User: I have a nanobody aimed at a DUF2513 domain-containing protein from Alphaproteobacteria, and I want to learn what makes it better or worse.
The target sequence, which may be one domain of the protein: MADPENIARFKDMAGRLLGALYATHPESQFADASLIFGDDEPSGADQNLFDDTVGYLVENGYLTAIPPQDIRLNDRSFDVLQKPNPITPQESIGSSLATWAADTTSEIGRGVAAQAAGAALSLLYSVIKSGS
The starting nanobody, 119 residues, numbered sequentially along the chain: QVQLVESGGGLVQAGGSLRLSCTASGRTSDIYFMAWFRQAPGKEREFLATVWWRTGLTYYMDSVKGRFTISRDKGKNTVYLQMDSLKPEDTAVYYCTAGLRGEGRPYYWGQGTQVTVSS

Here is the predicted structure of the unmutated complex.
């Protein structure tokens, strides 16, 4: 059940991003890597992954783009993120991602937290695609 | 720091077309997005279109969707606005703007180029 590295990195980045946006919803956020890395400088590869992840999430109906460069969870994503996390059902999916994203110090796509975020993201994909 | 220079404005009859260009110079490797706004006399500056620099994703104000097309040439650090089916209400000063990675919402702005659509 291990994802290839590129998928693991994408799911990690997406989970961090969704968690960060859930924590500030409904306030729009400038779509900048500082949402994930704060004051730390991301590597070039991590910067590119951030940009591509935001683009993917907007294009596939997870985020609303608010021009010129802001993003926010759309209504369907926010509704899904409020559902119980199947791995930690005492929390919502969104709360689990927000806590993990705020606490993680691991490299993108590494460690146990990436797998938990990946599971939550896989559920989000399934629900959004089936309920579209 | 980035400097932005717009060009391509002018006088055009209703139904006509214009292509605006905006070229960035300075710290262009950090460009995150470029966008077009306009401001008609006595009105607030309004968003028209944006292009996200790496991904090429574009977004438009509804009133110009289908008539205006934003595009970019990353090699020339240039954004374009193709304006078709122009109407007198499109008369305005058109501004280019750019945001840089890591600098947040303060944007760099060009001096603007006048577009006048005669009826």
């Amino acid at each position: 059940m291990a994802d290839p590295e590129n998928i693991a990195r994408f799911k990690d980045m997406a989970g961090r991003l969704l968690g960060a946006l859930y924590a500030t919803h409904p306030e729009s956020q400038f779509a900048d890597a500082s949402l994930i890395f704060g004051d730390d400088e991301p590597s070039g590869a991590d910067q590119n992954l951030f940009d591509d992840t935001v683009g993917y999430l907007v294009e596939n109906g997870y985020l609303t783009a608010i021009p010129p460069q802001d993003i926010r969870l759309n209504d369907r994503s926010f509704d899904v993120l409020q559902k119980p996390n199947p791995i930690t059902p005492q929390e919502s999916i969104g709360s689990s991602l927000a806590t993990w994203a705020a606490d993680t110090t691991s490299e993108i796509g590494r460690g146990v937290a990436a797998q938990a975020a990946g599971a939550a993201l896989s559920l989000l994909y399934s629900v959004i695609k089936s309920g579209s | 720091q980035v400097q932005l220079v717009e060009s391509g404005g002018g006088l055009v009859q209703a139904g006509g077309s214009l292509r605006l260009s905006c070229t960035a110079s300075g710290r262009t490797s950090d460009i995150y997005f470029m966008a077009w706004f306009r401001q008609a006399p006595g009105k607030e500056r309004e968003f028209l279109a944006t292009v996200w620099w790496r991904t090429g994703l574009t977004y438009y104000m509804d009133s110009v969707k289908g008539r205006f097309t934003i595009s970019r040439d990353k090699g020339k650090n240039t954004v374009y606005l193709q304006m078709d089916s122009l109407k007198p209400e499109d008369t305005a000063v058109y501004y280019c703007t750019a945001g840089l990675r890591g600098e947040g919402r303060p944007y760099y702005w060009g001096q603007g180029t006048q577009v006048t659509v005669s009826s």
How does the nanobody sit on the target?

Reply: All three CDR loops take part. On the target, the modelled site combines a loop running from S28 to D32, helical residues from Q47 to E59, and a strand-and-loop stretch from A65 to I71. In CDR1, binder Y32 packs on F30, A31, D32 and Q69 and hydrogen-bonds to D51 and to the backbone of A31, while F33 packs on F30, P68 and Q69. In CDR2, W52 reaches V54, A65, Q69 and I71, R54 forms a salt bridge with D52, L57 packs on G55 and E59, and Y59 covers V58 and A65. In CDR3, R101 lies on Q47, the backbone of G102 hydrogen-bonds to D32, R105 pairs with D70, and Y107 rests on P68. The framework residue F47 adds packing on P67. Both the structures and the binding effects discussed here are computed predictions; nothing has been measured.

User: Take a variant with two substitutions, Y59N in CDR2 and G104A in CDR3. How does it compare with the starting design?

Reply: This variant is predicted to diminish binding, so the starting design stays the baseline. Y59 packs on V58 and A65, and G104 only grazes F30. Asparagine is smaller and more polar than tyrosine, so it probably suits that nonpolar patch less well. The variant has no reliably modelled pose, however, and the two substitutions can't be separated.

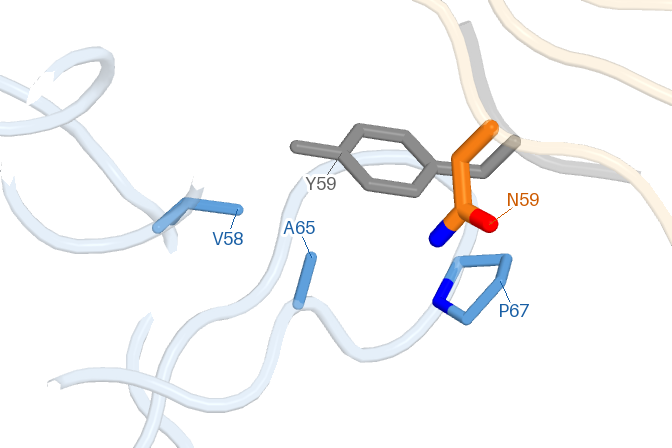
Close-up of Y59N near target residues V58, A65 and P67, with the old side chain in gray, the new one in orange and the target in blue. Here and below, any dashes link polar atoms that lie close in one sampled model; a bond that most other predictions lack is treated as absent in the text.

User: What about F33N alone, in CDR1?

Reply: The modelled interaction gets much weaker, and the baseline is unchanged. F33 lies against F30, P68 and Q69 of the target. Asparagine has no aromatic ring and is polar, so the likely reason is lost nonpolar packing against F30 and P68. The new residue's own contacts can't be read, because the model gives no dependable placement.

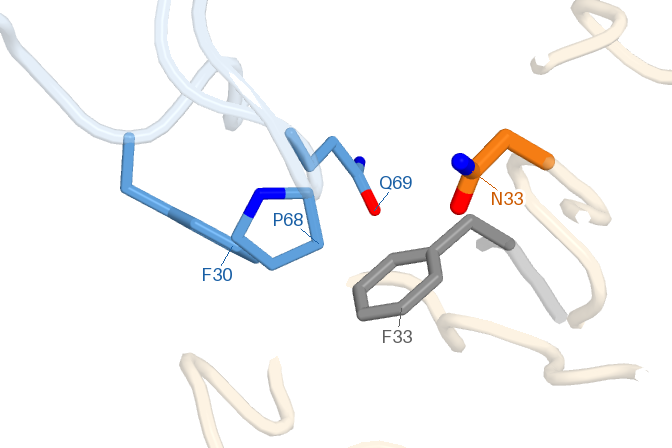
Close-up of F33N beside target residues F30, P68 and Q69.

User: Now G102P together with Y107F, both in CDR3.

Reply: This pair is computed to be strongly unfavorable, and the baseline holds. In the baseline, the backbone of G102 hydrogen-bonds to target D32, and Y107 packs on P68. Proline's backbone is less able to hydrogen-bond than glycine's, which may cost the link to D32. Y107F keeps the ring and removes only the hydroxyl. Still, the pose is uncertain, and the pair doesn't show how much each substitution contributes.

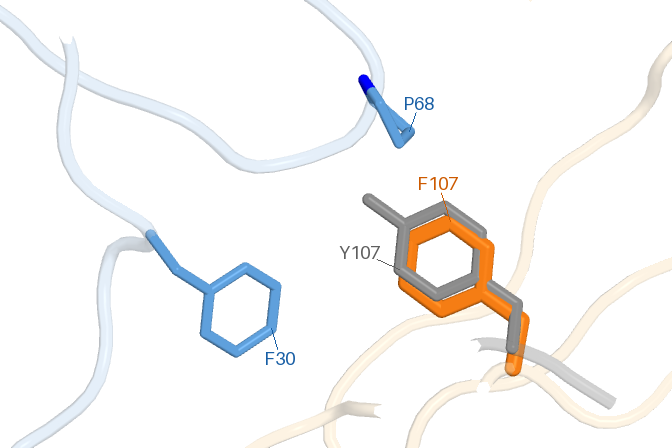
Close-up of Y107F with target residues F30 and P68.

User: Suppose Y107F is paired with F33I instead.

Reply: It is expected to be a far weaker binder than the baseline, which stays in place. F33 contacts F30, P68 and Q69, and Y107 contacts P68. Isoleucine is still nonpolar, but it lacks the aromatic ring, and that may matter beside F30. This remains tentative: the variant has no trustworthy pose, and two positions change at once.

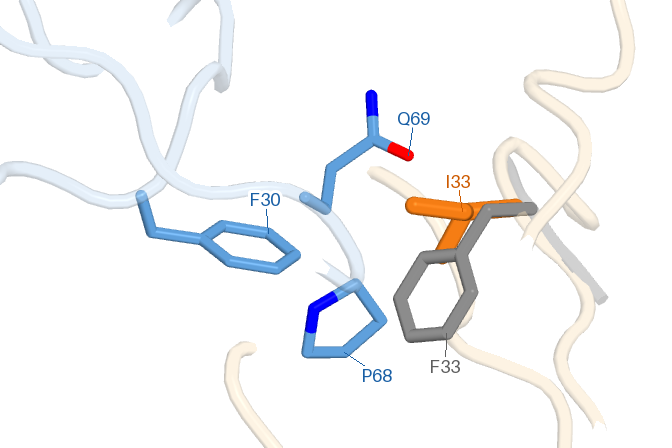
Close-up of F33I, laid onto the earlier design's pose, near target residues F30, P68 and Q69.

User: And L57N in CDR2 with Y107R in CDR3?

Reply: Binding is predicted to drop sharply, and the baseline carries on. L57 packs on G55 and E59 of the target helix, while Y107 packs on P68. Both substitutions replace a side chain that packs there with a more polar one, which plausibly weakens those contacts. Their separate effects are unknown, and the model doesn't settle on a clear arrangement for either new residue.

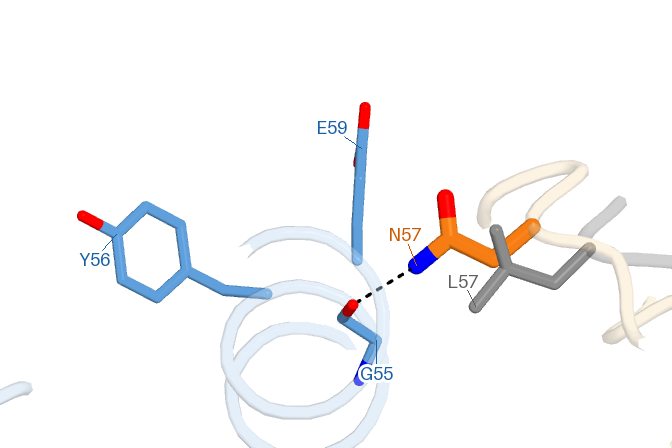
Close-up of L57N near target residues G55, Y56 and E59.

User: Next, Y32F in CDR1 with R101G in CDR3.

Reply: The variant is computed to be much less favorable than the baseline, so neither substitution is kept. Y32 makes hydrogen bonds to D51 and to the backbone of A31, besides packing on F30, A31, D32 and Q69. R101 packs on Q47. Phenylalanine has no hydroxyl to hydrogen-bond with, and glycine has no side chain to cover Q47, so either loss could contribute. With no reliable pose, the balance between them stays open.

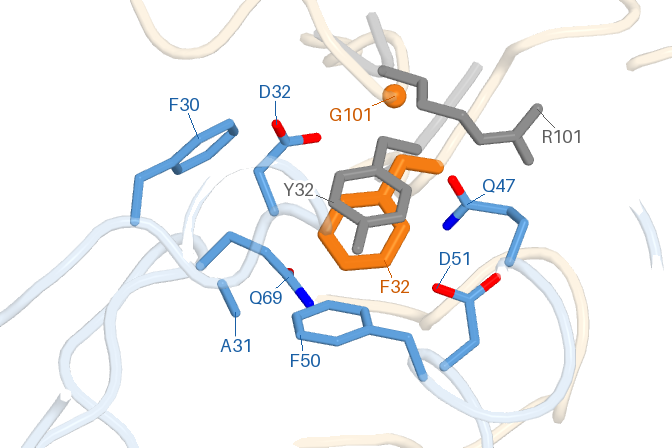
Close-up of Y32F and R101G among target residues F30, A31, D32, Q47, F50, D51 and Q69.

User: How about G104F with Y107W, two large aromatic residues in CDR3?

Reply: The modelled interaction becomes far weaker, and the baseline remains. G104 has only slight contact with F30, whereas Y107 packs on P68. A likely difficulty is size: phenylalanine puts a bulky ring where glycine has no side chain, and tryptophan is larger than tyrosine. The pose is too uncertain to show where either ring goes, and the pair doesn't isolate one cause.

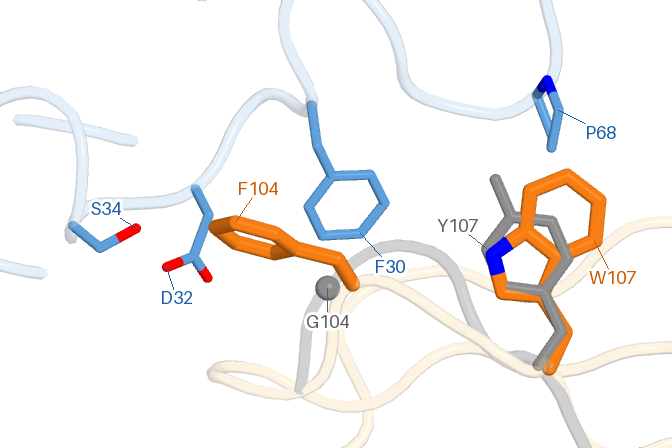
Close-up of G104F and Y107W near target residues F30, D32, S34 and P68.

User: Let's test Y107R by itself.

Reply: This single substitution is predicted to diminish binding, leaving the baseline as it is. Y107 packs on P68, but R107 finds no steady contact with the target. A charged side chain is probably a poor replacement for an aromatic one beside a proline. Other contacts shift too: Y32 loses its hydrogen bond to D51, and W52 loses one to the backbone of P68. R54 gains a salt bridge with D51 but no longer packs on it.

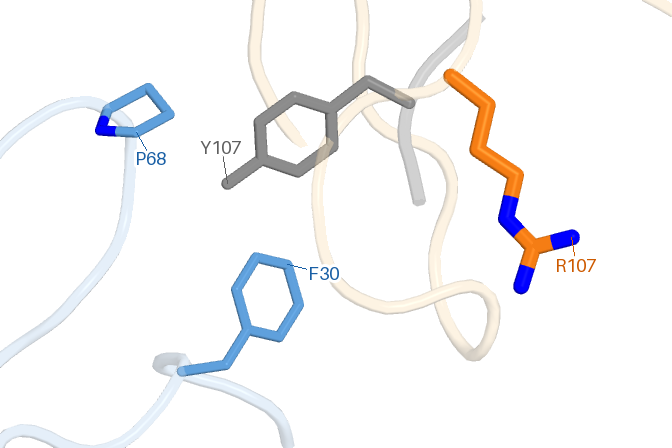
Close-up of Y107R with target residues F30 and P68.

User: What happens with R54K in CDR2 and G102I in CDR3?

Reply: The pair is expected to be a much weaker binder, and the baseline doesn't change. R54 packs on N48 and D51, hydrogen-bonds to N48 and forms a salt bridge with D52; the backbone of G102 hydrogen-bonds to D32. Lysine keeps the positive charge but has fewer hydrogen-bonding groups than arginine, while isoleucine adds bulk at a glycine. Either could matter, but the uncertain pose and the pairing leave the cause unresolved.

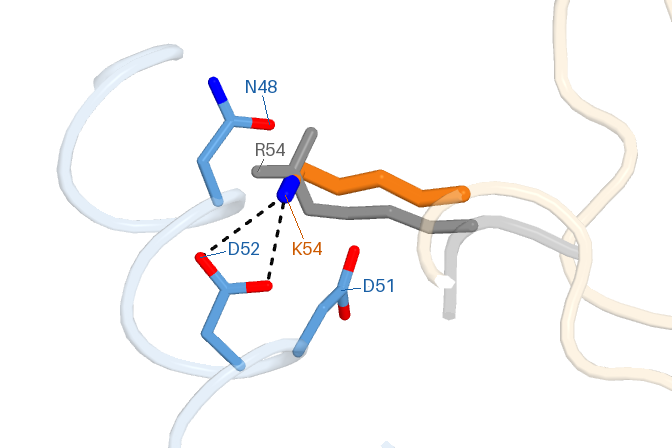
Close-up of R54K near target residues N48, D51 and D52.

User: Then G104L as a lone substitution?

Reply: It is computed to be strongly unfavorable, and the baseline keeps G104. That glycine barely meets F30, so there is little direct contact to lose. Because this is a single change, the predicted penalty belongs to leucine at this position. The added bulk is a reasonable suspect, though no dependable pose exists to confirm a clash.

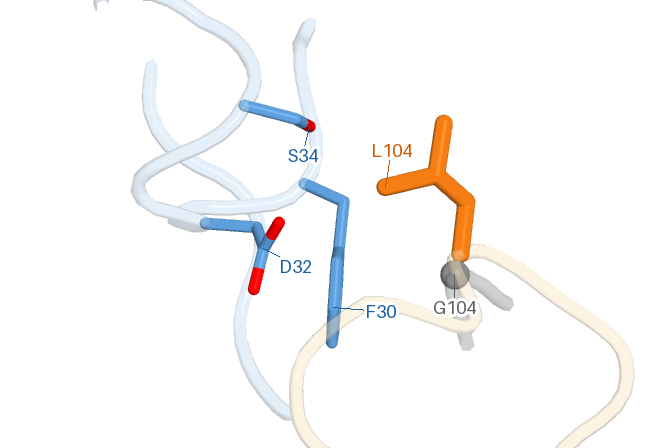
Close-up of G104L near target residues F30, D32 and S34.

User: Consider Y32L in CDR1 with L57T in CDR2.

Reply: This variant is predicted to boost binding by a large margin, and it becomes the new baseline. L32 still packs on F30, D32 and Q69, but gives up the contact with A31 and the tyrosine's hydrogen bonds to D51 and the A31 backbone. T57 only brushes E59, where L57 packed on G55 and E59. Leucine's nonpolar side chain may suit F30, yet the listed contacts mostly shrink, so they don't explain the size of the gain. Nor do they show which substitution supplies it.

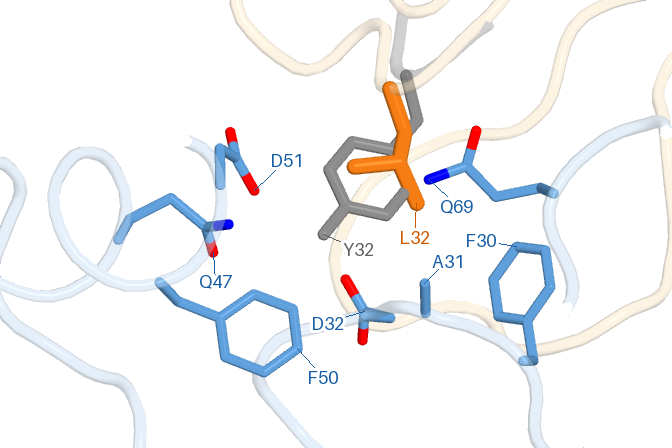
Close-up of Y32L among target residues F30, A31, D32, Q47, F50, D51 and Q69.

User: On that baseline, what does G104Y with Y107L do?

Reply: The modelled interaction gets far weaker, so the baseline still has G104 and Y107. Y104 makes only marginal contact with F30, much as the glycine does. At the other position, Y107 packs on F30 and P68, while L107 holds no steady target contact. The lost packing probably contributes, but tyrosine's extra bulk at position 104 could as well.

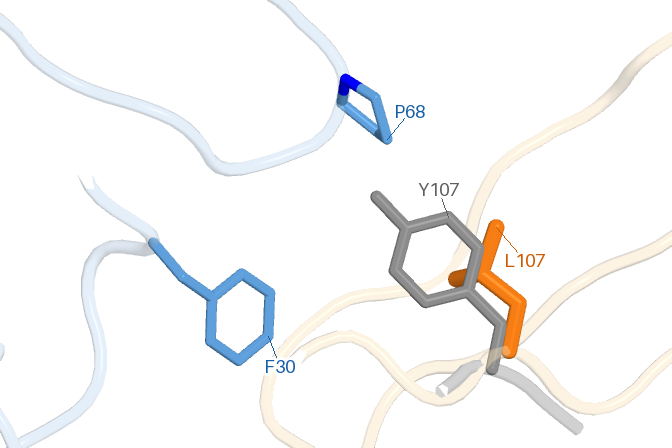
Close-up of Y107L beside target residues F30 and P68.

User: And L32I, a change of shape alone?

Reply: It is expected to be a weaker binder, and L32 stays in the baseline. I32 keeps its packing on F30 and Q69 but loses D32. Elsewhere, binder R101 gives up its salt bridge with D51. Leucine and isoleucine are similarly nonpolar and equal in size, so the difference in branching is the likely origin, even for so conservative a substitution.

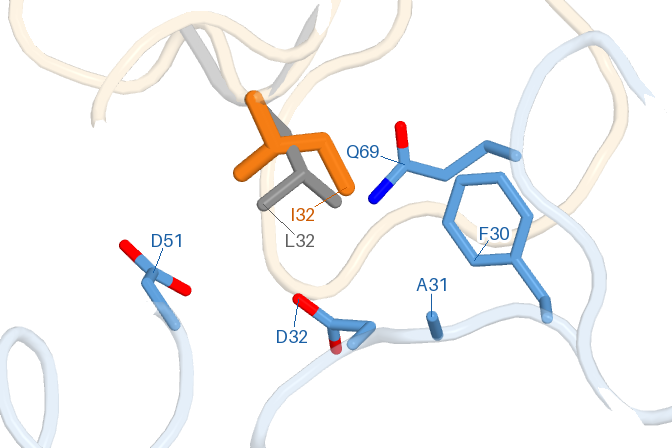
Close-up of L32I near target residues F30, A31, D32, D51 and Q69.

User: What if L32Y brings the tyrosine back, alongside Y59L in CDR2?

Reply: Binding is predicted to fall steeply, and the baseline is retained. Y32 regains packing on A31 and the hydrogen bond to its backbone, while still touching F30, D32 and Q69. L59 packs on A65 and P67, just as Y59 does. R105 loses its hydrogen bond to the backbone of S28, but that single loss hardly accounts for so large a drop. More contacts at position 32 evidently don't guarantee a better prediction.

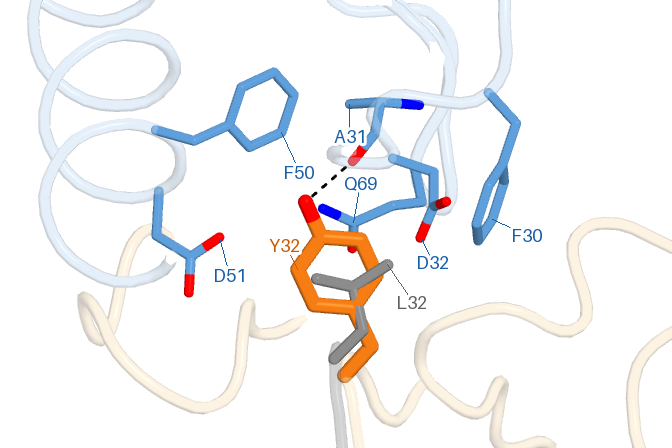
Close-up of L32Y among target residues F30, A31, D32, F50, D51 and Q69.

User: Then Y59L without the change at position 32?

Reply: This one is computed to be favorable, and the baseline now carries L59. The leucine packs on A65 and P67, the same residues the tyrosine touched, and its nonpolar character fits them. R101 also gains a hydrogen bond to Q47, which may help. The comparison clarifies the previous variant as well: with L59 present in both, restoring Y32 is what turns the prediction unfavorable.

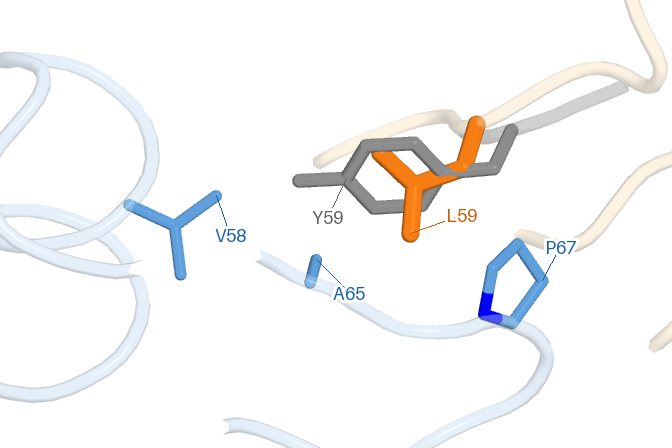
Close-up of Y59L with target residues V58, A65 and P67.

User: Now L32T in CDR1 with R101D in CDR3.

Reply: The pair is predicted to diminish binding, so the baseline keeps L32 and R101. T32 still packs on F30 and Q69 and gains hydrogen bonds to Q69, from both its side chain and its backbone. R101, however, had packed on Q47, hydrogen-bonded to Q47 and N48, and formed a salt bridge with D51. Its replacement puts a negative charge near the target's D32, so repulsion is a plausible cause. R54 gains a salt bridge with D51, but W52 loses its hydrogen bond to Q69, and the two substitutions remain entangled.

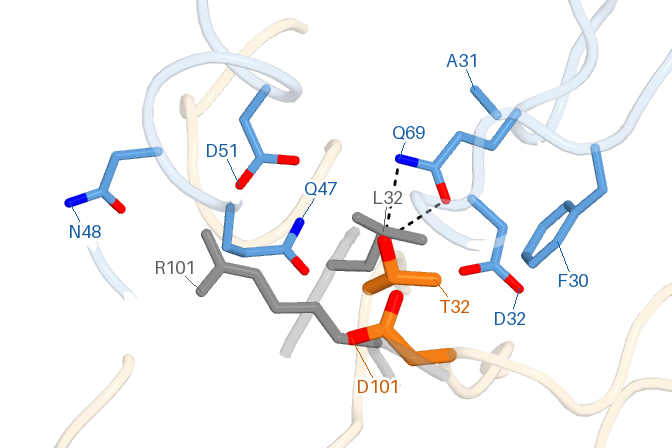
Close-up of L32T and R101D among target residues F30, A31, D32, Q47, N48, D51 and Q69.

User: How does L59R compare?

Reply: It is computed to be neither more nor less favorable to any clear degree, so L59 stays in the baseline. R59 packs on A65 and P67, exactly the residues L59 covers. The carbon chain of arginine can probably supply similar nonpolar contact despite the charge at its end.

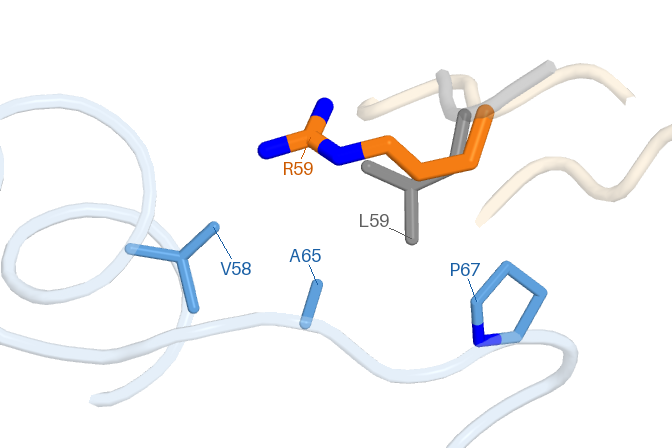
Close-up of L59R near target residues V58, A65 and P67.

User: And T57I in CDR2 with Y107N in CDR3?

Reply: The modelled interaction gets stronger, and both substitutions enter the baseline. I57 packs on G55 and E59, where T57 barely reached G55. Meanwhile, N107 has no steady target contact, in place of Y107's packing on F30 and P68, and R105 loses its hydrogen bond to the S28 backbone. The larger nonpolar side chain at position 57 is a likely source of the gain, but no variant tests either substitution alone.

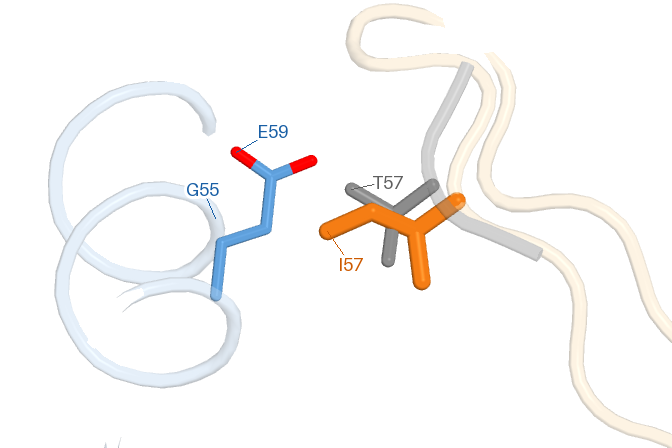
Close-up of T57I with target residues G55 and E59.

User: Which design is the overall best, then?

Reply: The best is this latest baseline, which carries Y32L, L57I, Y59L and Y107N relative to the start. It is predicted to bind far better than the starting design, and its modelled interface is confident, though whether it really binds is unknown.
Best design: QVQLVESGGGLVQAGGSLRLSCTASGRTSDILFMAWFRQAPGKEREFLATVWWRTGITLYMDSVKGRFTISRDKGKNTVYLQMDSLKPEDTAVYYCTAGLRGEGRPNYWGQGTQVTVSS

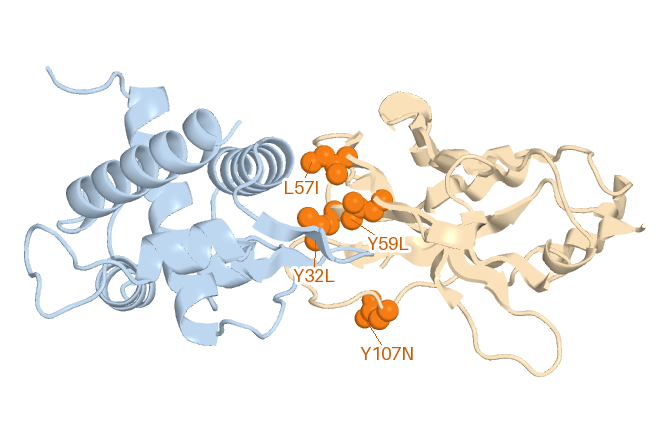
The whole final complex, with the target in pale blue, the binder in pale orange, and the side chains that differ from the start as orange spheres.

User: So what does this target want from a binder?

Reply: The predictions favor a nonpolar centre held in place by positive charges around it. At position 32, they favor leucine facing F30, D32 and Q69: isoleucine alone is worse, and so is tyrosine once L59 is present. At 33, keep phenylalanine against F30 and P68; asparagine is strongly disfavored, while isoleucine was seen only in a pair.

In CDR2, T50 hydrogen-bonds to the backbone of P68, and W52 spans V54, V58, A65 and Q69; neither was varied. Position 57 appears to suit a nonpolar side chain such as isoleucine against G55 and E59, although threonine also appeared in a greatly improved pair. Position 59 wants contact with A65 and P67, which leucine and arginine provide about equally well.

The target's acidic residues favor arginines: R54 pairs with D52, R101 with D51, and R105 with D70. The variants that altered R54 or R101 all did worse, but always with a second substitution, and R105 was never changed. Avoid adding negative charge near D32.

Glycine looks best at 104, since leucine alone is sharply unfavorable and the larger aromatic residues did badly in pairs. Keeping G102 also seems prudent, because its backbone hydrogen-bonds to D32, though it was changed only in pairs. Position 107 is less settled: arginine alone is unfavorable, yet asparagine sits in the best design without a steady contact. The broader lesson is to judge a substitution by how well its side chain suits its neighbors, not by counting contacts.